Q: The target is a LysR substrate-binding domain-containing protein from Turicimonas muris: MPFFKNLKKIAPNVTLLAESASTAYELKDKVLKNELDLAISFNCGDYPHPLSTYPLDSEPLVLAVGGSVKIEENAFKLVHNKINLPFISADLSGGPSKFFLRHLSQLGIVFENQMQVGSSEAVLSLLRNNCGFAYVFESRCAEEIRSGQVKILPTLLGDVDLGILLLKNKTHTETPAISLMSKLIISTLQNRRLERNHFIERTCLMKRKKF

The starting design is a 73-residue minibinder: SSTFTATVSAPGQTATAVLTDTIDDDGRRRYELDIEFIIEDDGKRRVYYVLIIIILDDDGGAIVALSVREESQ

Where do they meet?

A: The binder lays a beta sheet across the target's helical Leu180, Met181, Leu184 and Thr188, and reaches its strand residues Ile40 and Phe42. Salt bridges form with target Glu59, Arg140 and Arg192. All structures and outcomes here are computed, and none is confirmed by experiment.

Q: The first step pairs two binder substitutions, Tyr48Glu and Ile54Val. Tyr48 has no lasting target contact, while Ile54 rests on target Ile40. Weaker or stronger?

A: Neither, by prediction, so the start remains the incumbent. Glu48 finds no steady partner, and Val54 still meets target Ile40. The pose shifts and binder Gly60 loses its backbone hydrogen bond to target Phe42, apparently at little net cost.

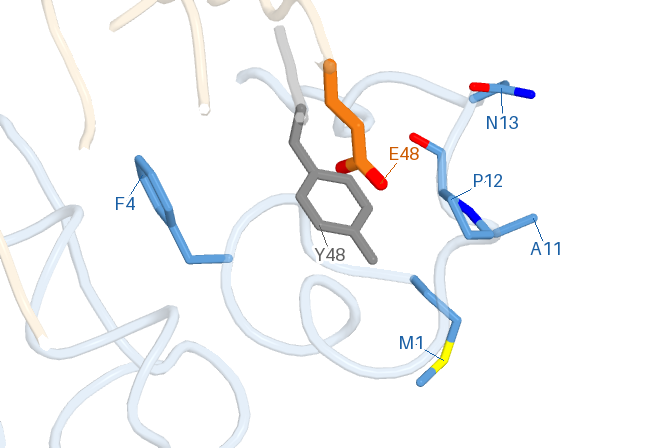
Tyr48Glu, with the old side chain gray, the new one orange, and target residues including Pro12 and Asn13 blue. The close-ups each come from a single predicted structure, whose polar contacts are dashed; the discussion ignores those that don't recur across predictions.

Q: Binder loop residue Asp26 sits near the like charge of target Glu121 and has a backbone hydrogen bond to target Arg140. Is Asp26Gln worth synthesizing for tighter binding?

A: Probably not; predicted binding looks unchanged. Gln26 keeps that bond and removes the like charge, while binder Gly60 again loses its bond. Relieving the repulsion seems insufficient.

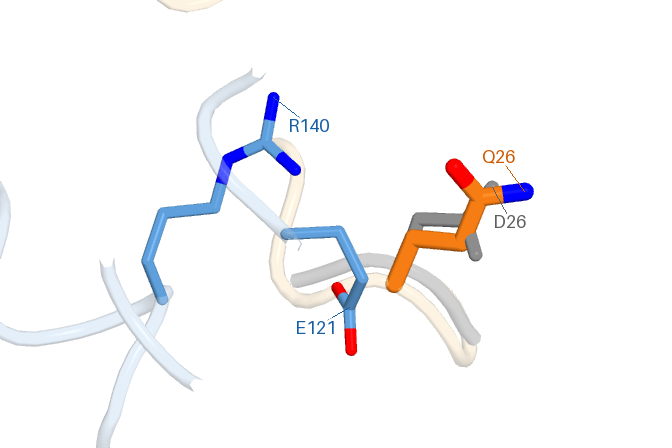
Asp26Gln beside target Glu121 and Arg140.

Q: Ala62, on the binder's fifth strand, only grazes target Ser22, Leu27 and Ile40. Would you call Ala62Ile a stronger or weaker binder?

A: Much stronger in the prediction, and it becomes the incumbent. Ile62 nestles against target Ile40, Ser41, Phe42 and Ile164, probably filling hydrophobic space that alanine leaves empty. Elsewhere, binder Gly27 gains a backbone hydrogen bond with target Arg140, though Gly60 loses its own.

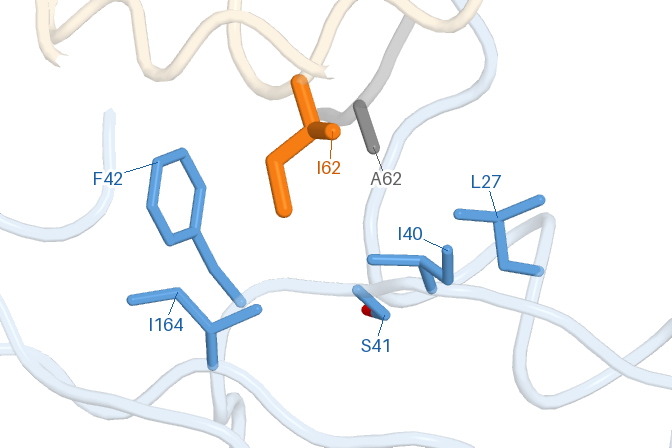
Ala62Ile among target Leu27, Ile40, Ser41, Phe42 and Ile164.

Q: Further along that strand, Glu70 leans on target Pro12. Could you check whether Glu70Asp gives the target a stronger partner than the incumbent?

A: No, a weaker one is predicted. Asp70 keeps the charge but has no stable contact, so the extra methylene of glutamate probably supplies the reach.

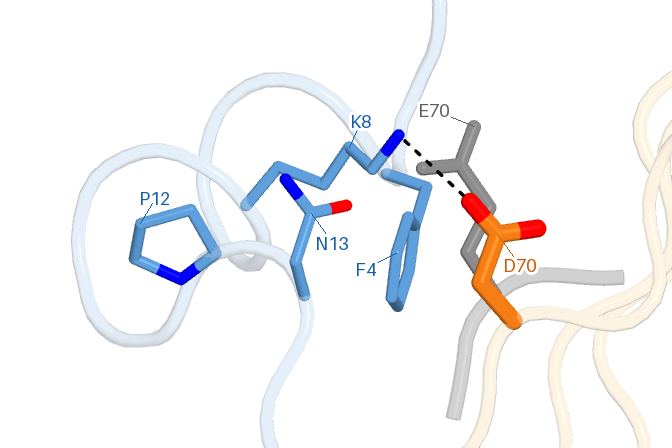
Glu70Asp near target Lys8, Pro12 and Asn13.

Q: On the binder's fourth strand, Asp57 forms a salt bridge with target Arg140, while Ile62 occupies the patch around target Phe42. Does Asp57Ser with Ile62Val do anything to binding?

A: Yes, it weakens predicted binding. Ser57 loses the bridge and merely brushes target Phe42. In a shifted pose, Val62 contacts target Leu27 and bonds to the backbone of target Ala21. Lost charge, lost bulk or both could be responsible.

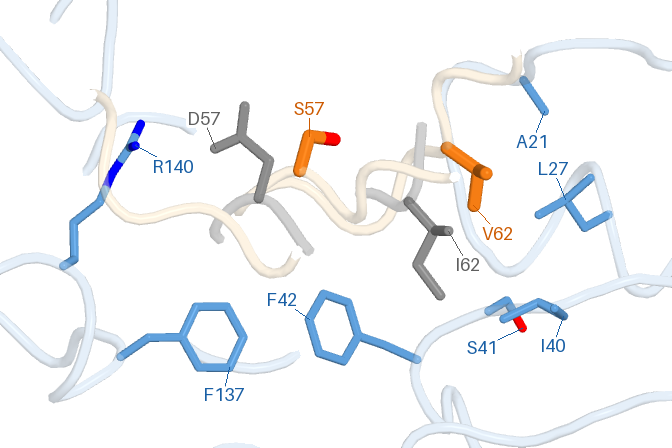
Asp57Ser and Ile62Val with target Ala21, Leu27, Phe42 and Arg140.

Q: Arg28, on the binder's third strand, lies against target Arg140 despite their like charges, and fifth-strand Arg69 skims target Pro12. Is the variant with Arg28Gln and Arg69Val a weaker or stronger partner?

A: Far weaker, it appears from the prediction. The binder cannot be placed reliably, so there are no contacts to explain the drop or single out either substitution.

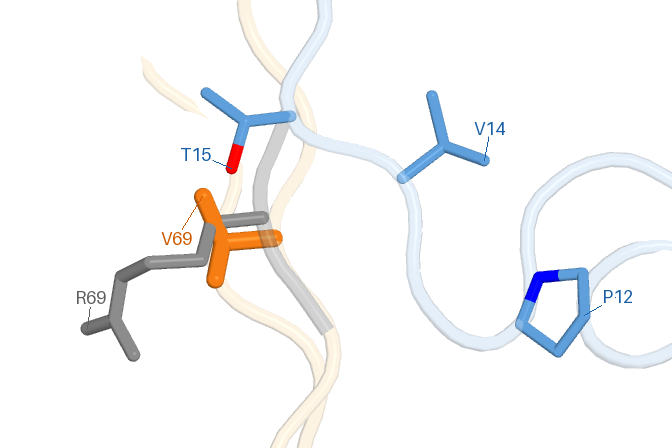
Arg69Val with target Pro12, Val14 and Thr15.

Q: Ala6, on the binder's first strand, scarcely reaches target Leu184, Ser187 and Thr188. Weaker or stronger with Ala6Thr?

A: Stronger, as modelled, and it joins Ile62 in the incumbent. Thr6 presses against target Leu184 and Thr188 and hydrogen-bonds to the latter. With both a methyl and a hydroxyl, threonine seems suited to this partly polar stretch of helix.

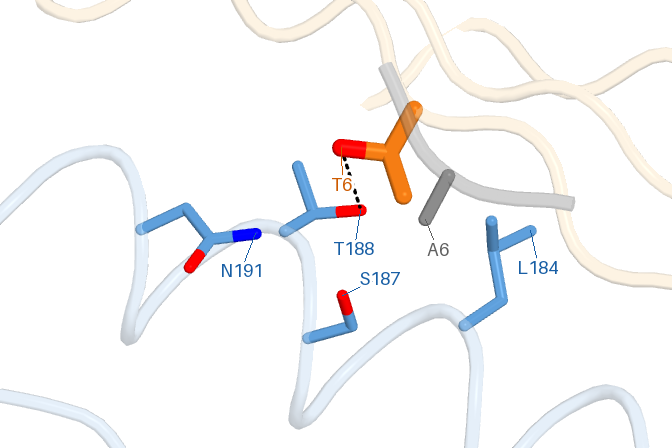
Ala6Thr facing target Leu184, Ser187, Thr188 and Asn191.

Q: Ala15, on the binder's second strand, now contacts target Leu180, and binder Arg28 only brushes target Arg140. Is Ala15Met with Arg28Glu worth synthesizing?

A: No, it is predicted to bind far worse, and no dependable pose emerges. Methionine might crowd the helix, or Arg28 might matter, since both variants replacing it fare badly. Neither substitution is tested alone.

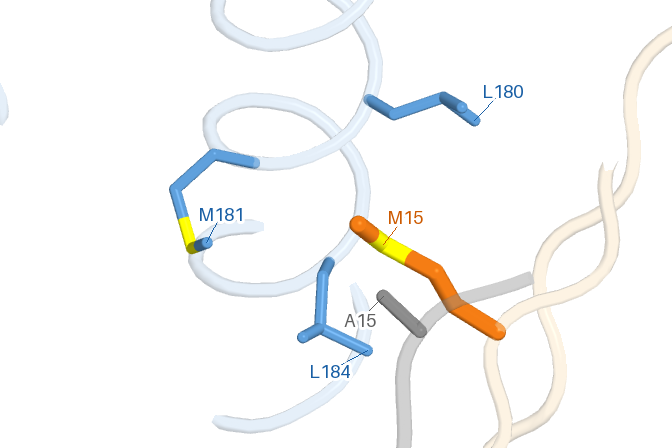
Ala15Met with target Leu180, Met181 and Leu184.

Q: Ala10, on the binder's first strand, lightly touches target Leu180. If Ala10Glu were made, would you call the result stronger or weaker?

A: Much weaker, by prediction, even though Glu10 gains a salt bridge with target Lys183. Binder Val64 and Leu66 lose their backbone hydrogen bonds to target Ser20 and Ala18, which suggests that this strand pairing is worth more than the new bridge.

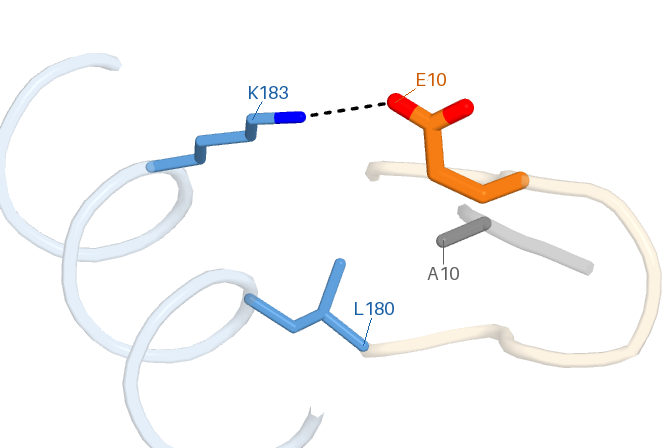
Ala10Glu beside target Leu180 and Lys183.

Q: Gly61, on the binder's fifth strand, makes glancing contact with target Phe42. Does Gly61Arg give the target a stronger partner than the incumbent?

A: No, an equivalent one is predicted, so it is not kept. Arg61 lies along target Ala21, Ser22 and Thr23, but binder Asp57 loses its salt bridge to target Arg140. Gains and losses may cancel.

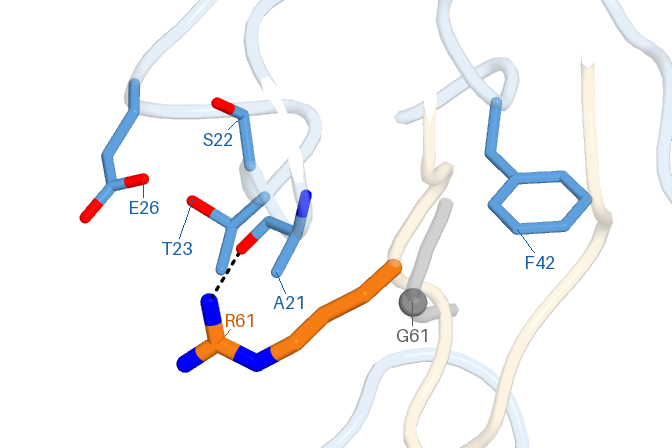
Gly61Arg with target Ala21, Ser22, Thr23, Glu26 and Phe42.

Q: Binder Asp26 still sits near target Glu121 and bonds to target Arg140. Does Asp26Arg do anything to binding at all?

A: Yes, it is expected to weaken it. Arg26 keeps the backbone bond but forms no bridge to target Glu121, and binder Asp58 loses contact with target Val136. An unpaired positive charge near target Arg140 may be unfavorable.

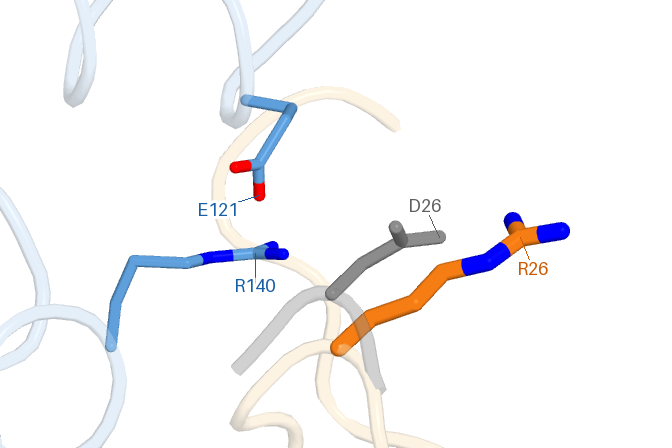
Asp26Arg near target Glu121 and Arg140.

Q: The next step combines Asp26Arg and Gly61Arg, replacing the acid near target Glu121 and the glycine by target Phe42. Is this a weaker or stronger partner?

A: Stronger, the prediction suggests, and both enter the incumbent. Arg26 now forms a salt bridge with target Glu121, Arg61 again meets target Ala21 through Thr23, and binder Asp57 keeps its bridge. Neither substitution helps alone, so together they may settle the binder where all these contacts fit.

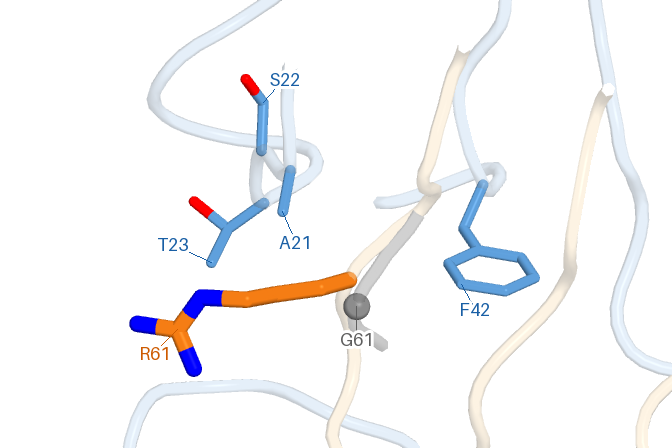
Gly61Arg in the paired variant, with target Ala21, Ser22, Thr23 and Phe42.

Q: Phe4, on the binder's first strand, covers target Asn191, Arg192 and Glu195. Binder Asp57 bridges to target Arg140 and hydrogen-bonds to target Ser120. Weaker or stronger with Phe4Glu and Asp57Tyr?

A: Far weaker, as computed. Glu4 trades aromatic packing for a salt bridge with target Arg192, and Tyr57 gives up both polar links, only grazing target Phe42. Binder Thr6 also loses its hold on target Thr188. Either substitution could account for the drop.

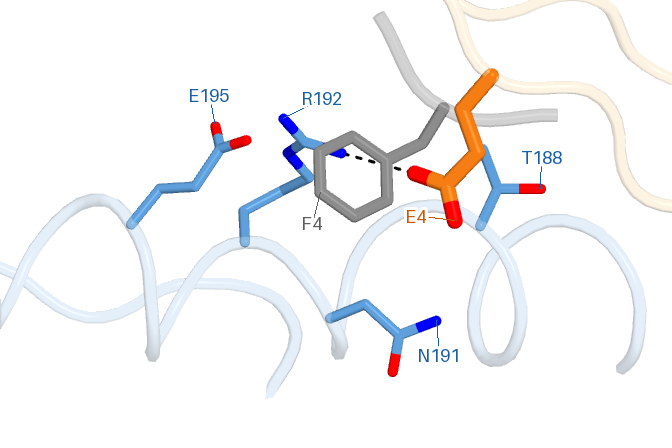
Phe4Glu among target Thr188, Asn191, Arg192 and Glu195.

Q: Val50, on the binder's fourth strand, rests against target Met181. Is Val50Ile worth synthesizing?

A: Probably not; modelled binding looks unchanged, and valine stays. Although larger, Ile50 makes only faint contact with that methionine, so the extra carbon appears to add no useful packing.

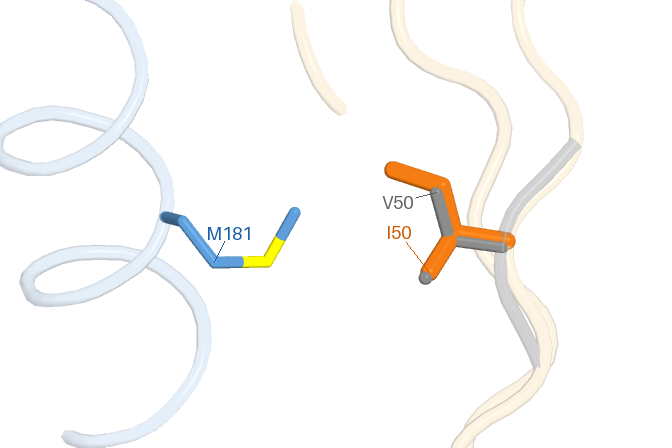
Val50Ile beside target Met181.

Q: On the same strand, Ile52 just reaches target Met181 and Ile185. Would you call Ile52Leu stronger or weaker?

A: Neither; the prediction is comparable, and the incumbent stands. Leu52 settles against target Ile185, and the two equally sized hydrophobic side chains seem interchangeable here.

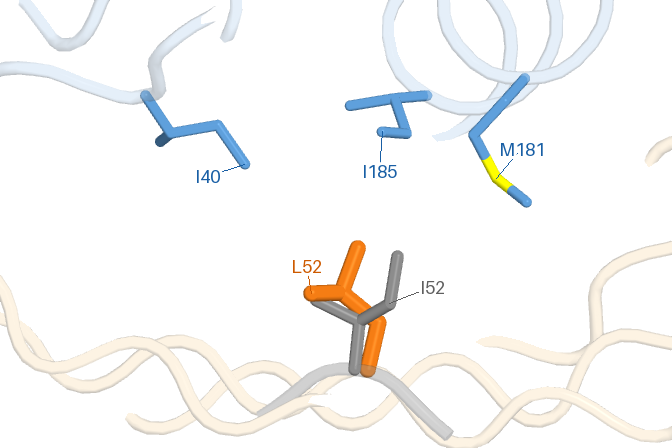
Ile52Leu with target Ile40, Met181 and Ile185.

Q: Which design ranks best overall?

A: The one carrying Ala6Thr, Asp26Arg, Gly61Arg and Ala62Ile, predicted to bind far better than the start: SSTFTTTVSAPGQTATAVLTDTIDDRGRRRYELDIEFIIEDDGKRRVYYVLIIIILDDDGRIIVALSVREESQ

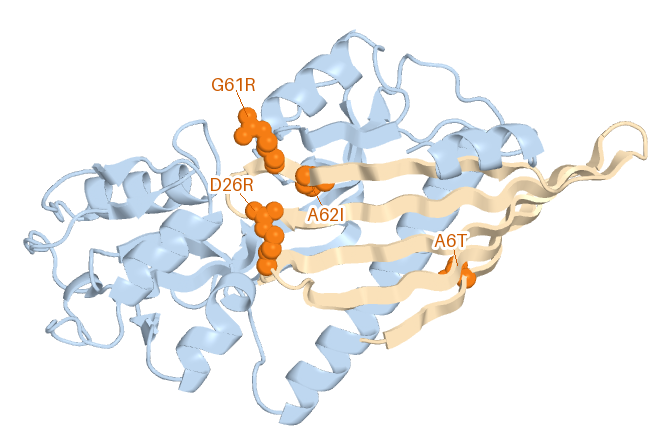
The whole final complex, with the target pale blue, the binder pale orange and the side chains that differ from the start as orange spheres.

Q: What does this target want from a binder?

A: The predictions favor a bulky hydrophobic isoleucine at binder position 62, against target Ile40 and Phe42, and a threonine at 6 that bonds to target Thr188. Around these, the best design keeps a hydrophobic face on the target helix, an aromatic ring at 4, and fifth-strand backbone pairing with target Ala18, Ser20 and Ser22.

Among charged binder residues, they favor aspartates at 57 and 58 facing target Arg140, the reach of glutamate at 70, and arginines at 26 and 61 only as a pair. Conservative swaps at 50, 52 and 54 offer little.

They argue against glutamate at 10, and against the paired substitutions that remove binder Arg28 or Asp57, though individual blame there is unresolved. A new salt bridge appears to be a poor trade when packing or backbone pairing is lost with it.